# Reading a Nanobody Interface: Ribonuclease P Protein Component 4, One Swap at a Time

## The target and the starting design

The target is ribonuclease P protein component 4 from the TACK group of archaea, possibly only one domain of it. Ribonuclease P is the enzyme that trims the leader from precursor transfer RNAs.

Target sequence: MRELARERIDILFNMAVKVYPHNKELARRYVFLAFKIAMRARIRIPRRWRWRYCKKCFSPMIPGVNALVRIKPKGESYIVIHCLDCGNIYRIPLKRRDRGR

The binder is a nanobody, a single antibody domain that usually grips through three loops, CDR1, CDR2 and CDR3. Residues are numbered straight along each chain, not by an antibody scheme.

Starting binder sequence: DVQLVESGGGLVQPGGSLRLSCAYSGSLSSDNTMDWYRQAPGKERELVAGITSNYFGKADSTNYADSVKGRFTISRDSAKNTVYLQMNSLKPEDTAVYYCNAIDWWGDDISAYWGQGTQVTVSS

Every structure and every outcome here is computed; nothing has been tested at the bench.

In the starting model, CDR3 does much of the work. Binder Ile103 sits among target Val69, Arg70, Ile71 and Ile79, while Trp105 lies against Arg52, Pro63 and Val69. Binder Asp109 forms salt bridges with target Arg47 and Lys95. CDR2 places Phe56 against target Val17, Pro21 and Ile62. In CDR1, Asp31 pairs with target Arg52 and Asp35 with target Arg70. The framework joins in too: Glu44 forms a salt bridge with target Lys74, and Tyr37 and Arg45 rest on target Pro73. The surface being gripped is thus a mix of greasy patches and positive charge.

Each mutant below is compared with the parent, meaning the best design so far.

## 1. Isoleucine 110 to leucine

Change: isoleucine 110 to leucine, in the binder's CDR3. Predicted effect on the binder's hold on the target: neither tighter nor looser. Both side chains rest against target Trp51 and Ile79. Elsewhere, the binder's Asp35 and Leu47 lose their modelled contacts with target Arg70, at no visible cost. The likely reason for the tie is that leucine and isoleucine are equally greasy and equal in size. The parent stays as it was.

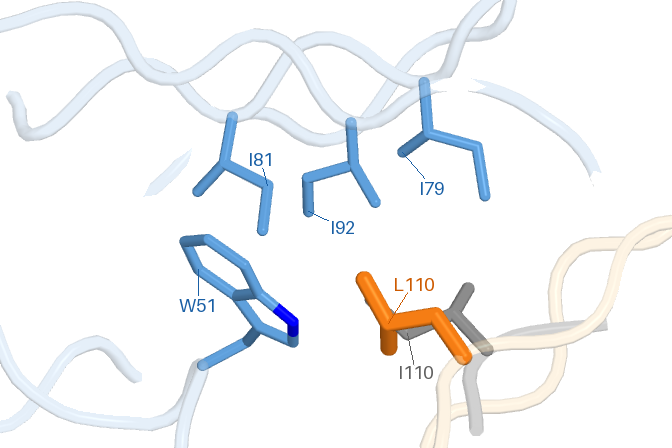
Binder residue 110 as isoleucine (gray) and leucine (orange), with target Trp51, Ile79, Ile81 and Ile92 in blue. In every panel, a dashed line is a polar contact in that particular model; the discussion ignores those that don't recur across predictions.

## 2. Phenylalanine 56 to isoleucine

The way I see it, phenylalanine 56 to isoleucine, in CDR2, is a predicted non-event for binding. The phenylalanine touches target Val17, Pro21 and Ile62; the smaller isoleucine keeps Val17 and Ile62 but gives up Pro21. The salt bridge from binder Asp35 to target Arg70 also goes. Isoleucine is still hydrophobic, which probably suffices for this greasy patch. The parent is unchanged.

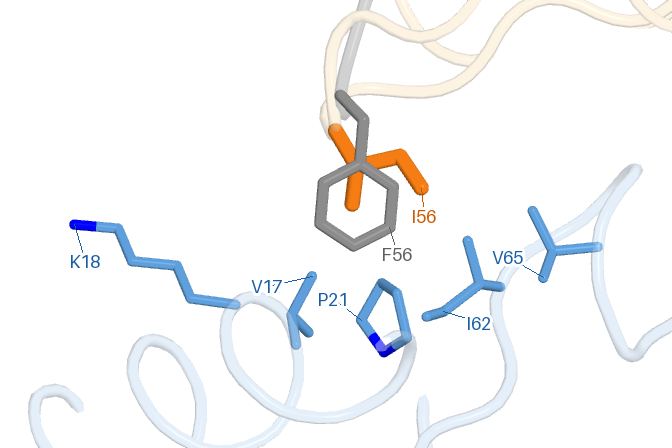
Phenylalanine 56 to isoleucine, beside target Val17, Lys18, Pro21, Ile62 and Val65.

## 3. Threonine 33 to isoleucine, tryptophan 105 to phenylalanine, tryptophan 106 to leucine

The predicted affinity of this triple mutant, with one swap in CDR1 and two in CDR3, comes out ahead of the parent's. Threonine 33 only grazes target Val69 and Arg70, whereas isoleucine settles against Pro63 and Val69. Phenylalanine 105 keeps all of the tryptophan's contacts, with target Arg52, Pro63 and Val69, and the backbone hydrogen bond to Arg52. Residue 106 has only a glancing contact with Arg52 either way. Two polar contacts are lost: Asp35 with target Arg70, and Ser61 with the backbone of target Gly64. The added greasy contact at 33 is a plausible source of the gain, but the three swaps arrive together, so none can be credited alone. All three carry forward in the new parent.

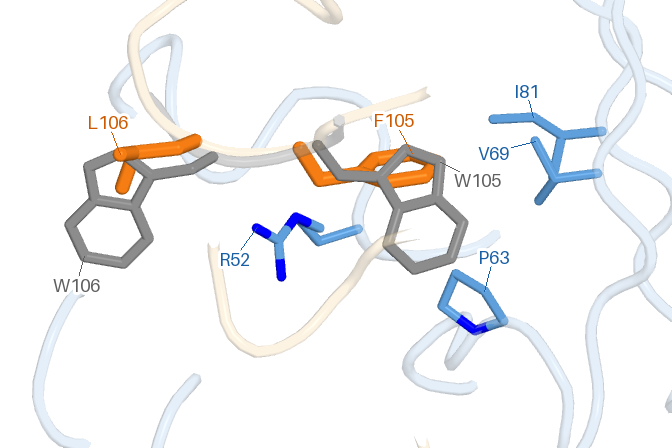
Tryptophan 105 to phenylalanine and tryptophan 106 to leucine, near target Arg52, Pro63, Val69 and Ile81.

## 4. Phenylalanine 105 to glutamine

Change: phenylalanine 105 to glutamine, in CDR3. Predicted effect on the binder's hold on the target: looser. The phenylalanine lies on target Arg52, Pro63 and Val69, and its backbone hydrogen-bonds to Arg52. With glutamine, all that remains is a light brush with target Trp51, Arg52 and Ile81. Glutamine is polar and has no aromatic ring, so it is probably a poor stand-in here. The parent keeps its phenylalanine.

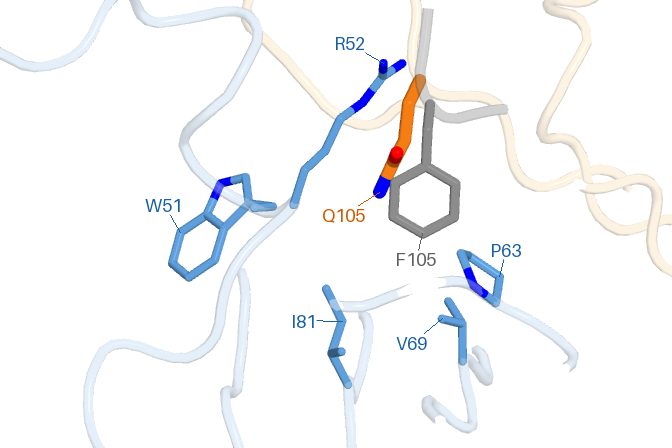
Phenylalanine 105 to glutamine, with target Trp51, Arg52, Pro63, Val69 and Ile81.

## 5. Isoleucine 110 to tryptophan

The way I see it, isoleucine 110 to tryptophan, in CDR3, is a predicted loss for binding. That may surprise you, because the new side chain keeps target Trp51 and Ile79 and adds Ile81 and Ile92. The costs show up in its neighbors: Leu47 loses target Arg70, Ile103 loses Val69, and Phe105 loses Arg52. Tryptophan is much larger than isoleucine, and its bulk may be what disturbs them. The swap is dropped.

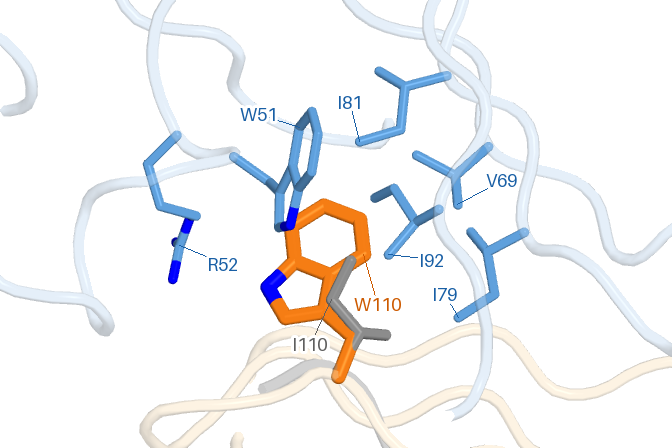
Isoleucine 110 to tryptophan, with target Trp51, Arg52, Val69, Ile79, Ile81 and Ile92.

## 6. Asparagine 101 to tyrosine

The affinity of the asparagine 101 to tyrosine mutant, set against the parent, is predicted to come out behind. This CDR3 residue touches target Ile71 before and after, so the swap gains nothing directly. Around it, binder Tyr37 loses Ile71, and Trp114 trades target Pro73 for Leu94 and Arg99. Tyrosine is far larger than asparagine, and making room for it may cause the reshuffle. The parent stands.

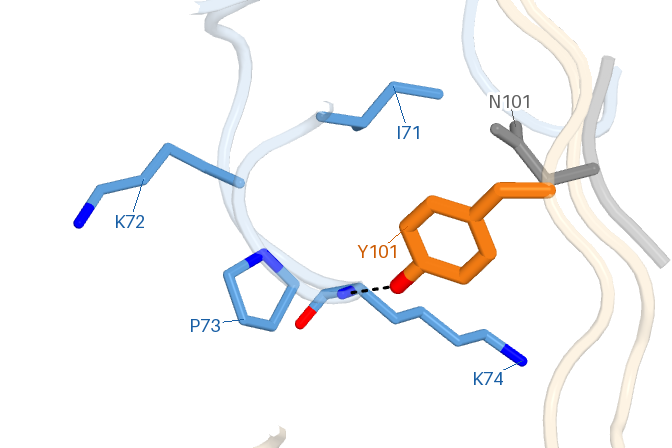
Asparagine 101 to tyrosine, near target Ile71, Lys72, Pro73 and Lys74.

## 7. Alanine 112 to phenylalanine

Change: alanine 112 to phenylalanine, late in CDR3. Predicted effect on the binder's hold on the target: looser. Alanine touches only target Leu94. Phenylalanine keeps that contact and adds Ile71 and Arg99, with no listed loss elsewhere. The contacts therefore don't explain the result, and it is a useful reminder that more contact is not automatically better. Alanine stays in the parent.

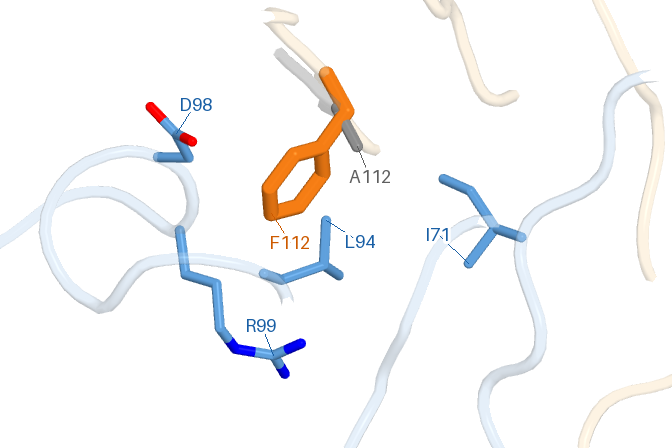
Alanine 112 to phenylalanine, with target Ile71, Leu94, Asp98 and Arg99.

## 8. Isoleucine 103 to tryptophan

The way I see it, isoleucine 103 to tryptophan, in CDR3, is a large predicted loss for binding. The isoleucine sits among target Val69, Arg70, Ile71 and Ile79. For the tryptophan mutant, the model cannot settle on a trustworthy placement, so there are no new contacts to interpret. A plausible reading is that a space suited to isoleucine has no room for so large a side chain. The parent is kept.

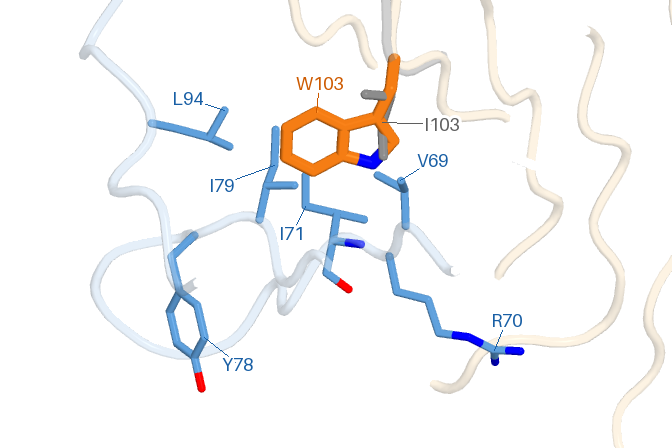
Isoleucine 103 to tryptophan, the mutant laid onto the earlier design's pose, with target Val69, Arg70, Ile71, Tyr78, Ile79 and Leu94.

## 9. Isoleucine 33 to valine, tyrosine 55 to alanine, isoleucine 110 to valine

The predicted affinity of this triple mutant, one swap in each CDR, comes out even with the parent's. Valine 33 keeps target Val69 but loses Pro63. Alanine 55 gives up the tyrosine's contacts with Val17 and Ile62. Valine 110 holds Ile79 and exchanges Trp51 for Ile92. Meanwhile, binder Asn54 and Ser61 gain hydrogen bonds to the backbones of target Pro63 and Gly64. These may offset the trimmed side chains, though the bundle can't show which changes matter. None is carried forward.

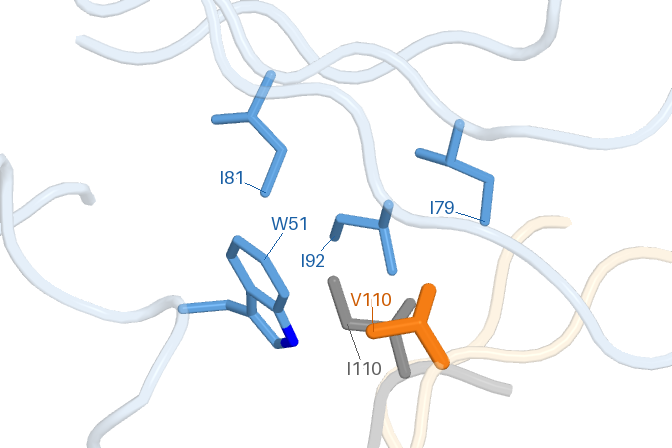
Isoleucine 110 to valine, near target Trp51, Ile79, Ile81 and Ile92.

## 10. Phenylalanine 105 to tyrosine

Change: phenylalanine 105 to tyrosine, in CDR3. Predicted effect on the binder's hold on the target: neither tighter nor looser. Tyrosine still lies on target Arg52 and Pro63, but loses Val69 and the backbone hydrogen bond to Arg52. Since glutamine did worse here, the shared aromatic ring is probably what preserves the grip. The parent keeps phenylalanine.

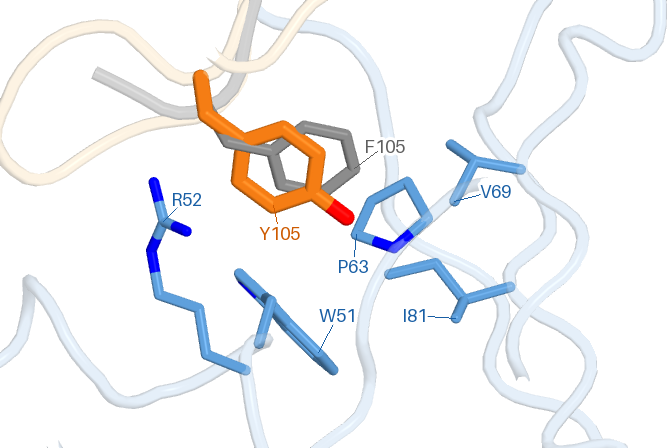
Phenylalanine 105 to tyrosine, with target Trp51, Arg52, Pro63, Val69 and Ile81.

## 11. Isoleucine 103 to valine

The way I see it, isoleucine 103 to valine, in CDR3, is a predicted loss for binding. Of the four target residues the isoleucine touches, valine keeps only Ile71, losing Val69, Arg70 and Ile79. Binder Tyr37, Leu47 and Phe105 each lose a contact as well. New polar links appear, including a salt bridge from Asp108 to target Arg47, but they don't rescue the prediction. Valine is one carbon shorter, and probably fills the site less well. Isoleucine remains.

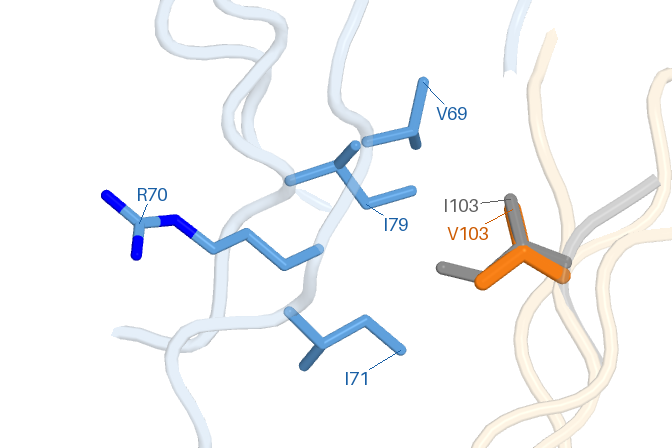
Isoleucine 103 to valine, among target Val69, Arg70, Ile71 and Ile79.

## 12. Aspartate 31 to tyrosine

The affinity of the aspartate 31 to tyrosine mutant, set against the parent, is predicted to come out ahead. In CDR1, the aspartate makes a salt bridge with target Arg52. Tyrosine gives that up, and instead lies against target Pro63 and hydrogen-bonds to its backbone. Aromatic rings sit well on proline, so this exchange plausibly more than repays the lost charge pair. Tyrosine 31 joins the parent.

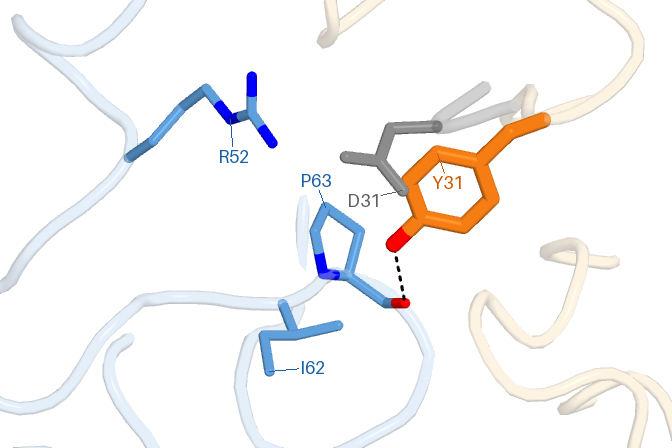
Aspartate 31 to tyrosine, with target Arg52, Ile62 and Pro63.

## 13. Glycine 107 to serine

Change: glycine 107 to serine, in CDR3. Predicted effect on the binder's hold on the target: neither tighter nor looser. The glycine merely grazes target Arg48, and the serine has no lasting contact at all. With so little at stake in either form, a tie is unsurprising. The parent keeps glycine.

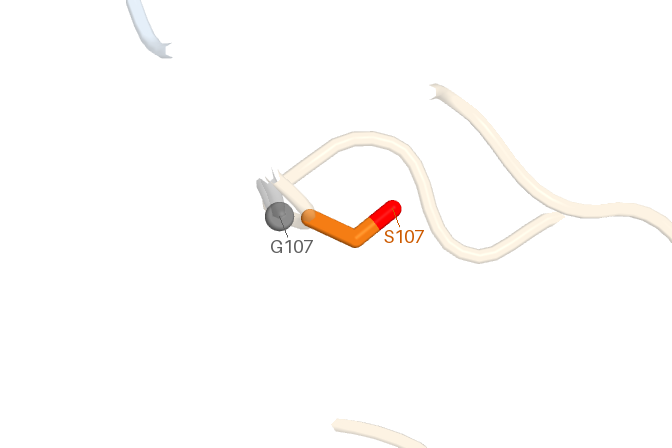
Glycine 107 to serine, with no target residue close enough to be drawn.

## 14. Tyrosine 55 to threonine, aspartate 109 to tyrosine, isoleucine 110 to methionine

The way I see it, this triple swap, one in CDR2 and two in CDR3, is a large predicted loss for binding. Threonine 55 barely reaches target Ile62, where tyrosine touched both Val17 and Ile62. Tyrosine 109 replaces a salt bridge to target Arg47 with a hydrogen bond and surface contact. Methionine 110 keeps Trp51 and Ile79 and even adds Ile81 and Ile92. Losing a negative charge opposite an arginine is a reasonable suspect, but the bundle cannot isolate it. The parent is unchanged.

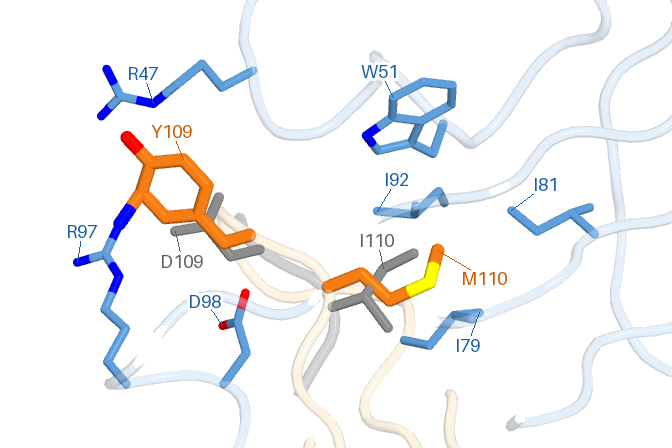
Isoleucine 110 to methionine and aspartate 109 to tyrosine, with target Arg47, Trp51, Ile79, Ile81, Ile92, Arg97 and Asp98.

## 15. Leucine 106 to methionine

The affinity of the leucine 106 to methionine mutant, set against the parent, is predicted to come out even. Both side chains in this CDR3 position rest on target Arg52 and nothing else. They are similar in size and both hydrophobic, which likely accounts for the tie. Leucine stays.

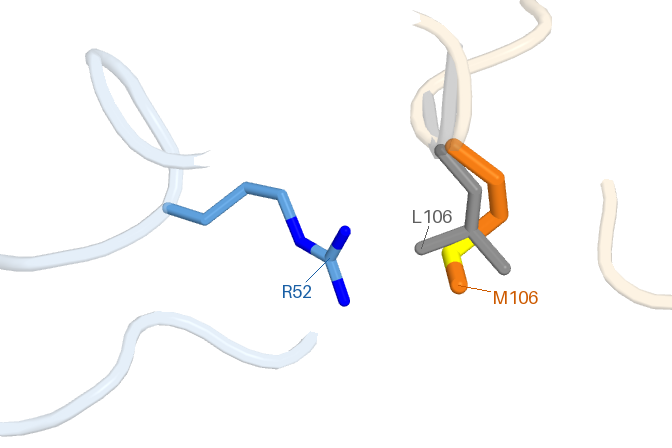
Leucine 106 to methionine, beside target Arg52.

## 16. Tyrosine 31 to alanine, tyrosine 55 to leucine, isoleucine 103 to tyrosine

Change: tyrosine 31 to alanine in CDR1, tyrosine 55 to leucine in CDR2, isoleucine 103 to tyrosine in CDR3. Predicted effect on the binder's hold on the target: much looser. In the parent, these residues cover target Pro63, then Val17 and Ile62, then the Val69 to Ile71 stretch with Ile79. The mutant has no reliable modelled placement, so its contacts can't be read. Tyrosine at 103 may be too bulky, as tryptophan seemed to be, but the other two swaps could share the blame. All three are dropped.

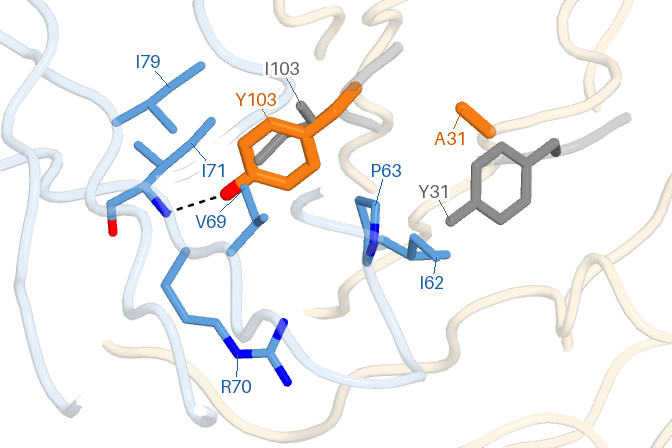
Isoleucine 103 to tyrosine and tyrosine 31 to alanine, near target Ile62, Pro63, Val69, Arg70, Ile71 and Ile79.

## 17. Leucine 106 to tryptophan

The way I see it, leucine 106 to tryptophan, in CDR3, is a predicted gain for binding. Leucine rests on target Arg52 alone; tryptophan covers Arg52, Ile62 and Pro63. The backbones of binder Phe105 and Gly107 also gain hydrogen bonds to Arg52. In return, Tyr31 loses its contacts with Pro63, and Ile110 loses Trp51. Tryptophan's broad aromatic surface probably explains its wider reach. Note that this restores the starting design's residue, so leucine 106 was probably not what helped the earlier triple mutant, although the surroundings have since changed. Tryptophan 106 enters the parent.

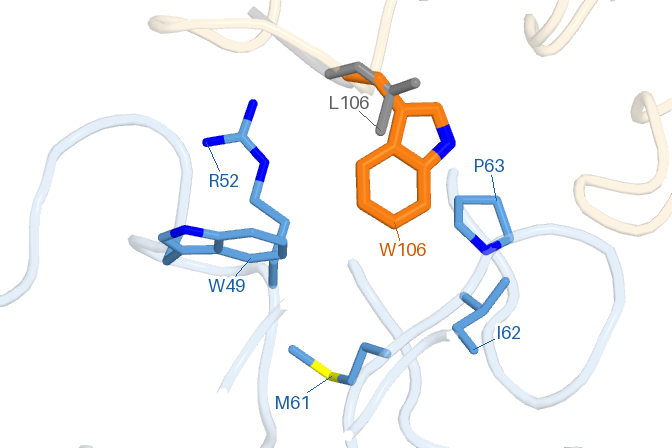
Leucine 106 to tryptophan, with target Trp49, Arg52, Met61, Ile62 and Pro63.

## 18. Aspartate 35 to glutamate, glycine 107 to aspartate, aspartate 109 to glutamate

The predicted affinity of this triple mutant, with one swap in CDR1 and two in CDR3, comes out far behind the parent's. Residue 35 makes only light contact in either form. Aspartate 107 loses the glycine's backbone hydrogen bond to target Arg52. Glutamate 109 loses the salt bridges to target Arg47 and Lys95, merely grazing Lys95 and Asp98. Trp106 also comes away from Ile62 and Pro63. Glutamate carries the same charge as aspartate but is longer, so length may matter at 109; the bundle leaves that open. The parent stays.

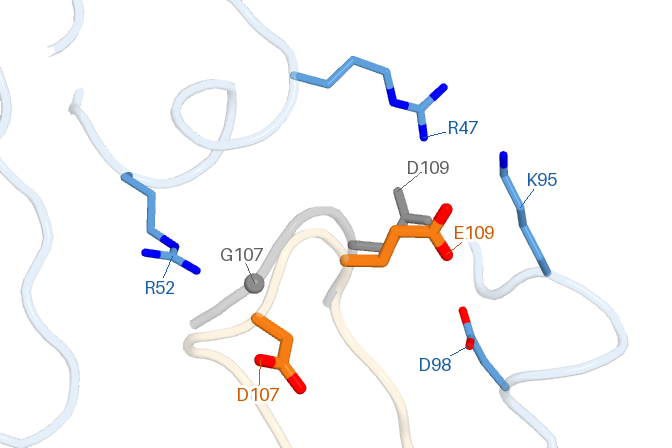
Aspartate 109 to glutamate and glycine 107 to aspartate, with target Arg47, Arg52, Lys95 and Asp98.

## 19. Phenylalanine 56 to valine, isoleucine 110 to leucine, serine 111 to asparagine

Change: phenylalanine 56 to valine in CDR2, with isoleucine 110 to leucine and serine 111 to asparagine in CDR3. Predicted effect on the binder's hold on the target: looser. Valine 56 keeps target Val17, Pro21 and Ile62 but loses Val65. Leucine 110 leaves Arg52 for Trp51, Ile79 and Ile92. Residue 111 makes only slight contact in both forms, and Trp114 loses Gly100. The smaller side chain at 56 may contribute, but nothing here separates the three swaps. The parent is kept.

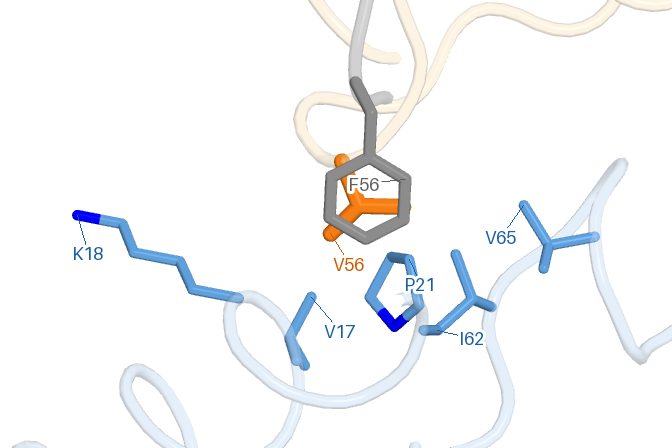
Phenylalanine 56 to valine, near target Val17, Lys18, Pro21, Ile62 and Val65.

## The final design

The best design is the parent that emerged from the leucine 106 to tryptophan swap. It differs from the start at three positions: tyrosine 31, isoleucine 33 and phenylalanine 105. Its predicted binding is far better than the starting design's, and its modelled interface is confident.

Final binder sequence: DVQLVESGGGLVQPGGSLRLSCAYSGSLSSYNIMDWYRQAPGKERELVAGITSNYFGKADSTNYADSVKGRFTISRDSAKNTVYLQMNSLKPEDTAVYYCNAIDFWGDDISAYWGQGTQVTVSS

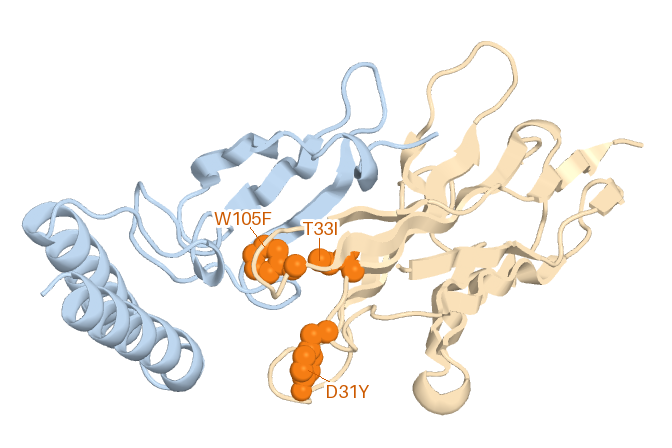
The whole final complex, target in pale blue and binder in pale orange, with the side chains that differ from the start as orange spheres.

## What this target wants from a binder

The predictions favor a greasy, well-fitted CDR3 core. Position 103 is the clearest case: isoleucine sits among target Val69, Arg70, Ile71 and Ile79, while valine is predicted to be worse and tryptophan far worse. Tyrosine there also fails badly, though in company. Position 110 tolerates leucine, but tryptophan is predicted to hurt.

Around target Arg52 and Pro63, they favor aromatic side chains. Phenylalanine and tyrosine are predicted to be equal at 105, and glutamine worse. At 106, tryptophan beats leucine, which ties with methionine. Tyrosine at 31 beat aspartate when it was introduced, although its contact with Pro63 is absent from the final model. Isoleucine at 33 arrived in a winning bundle, so its own share is unproven.

CDR2 looks more forgiving. At 56, isoleucine ties with phenylalanine, and valine appears only in a losing bundle. Tyrosine 55 was replaced only alongside other swaps, with mixed results, so its value remains unclear.

Target Arg47 and Lys95 call for negative charge, and aspartate 109 supplies it. Both bundles that replace it are predicted to be far worse, so keeping it is the cautious choice, not a proven rule.

What to avoid, on these predictions, is bulk where the binder already fits: large aromatics at 101, 103, 110 and 112 all lose, even when some add contacts. Judge a swap by what it does to its neighbors as well as by what it touches.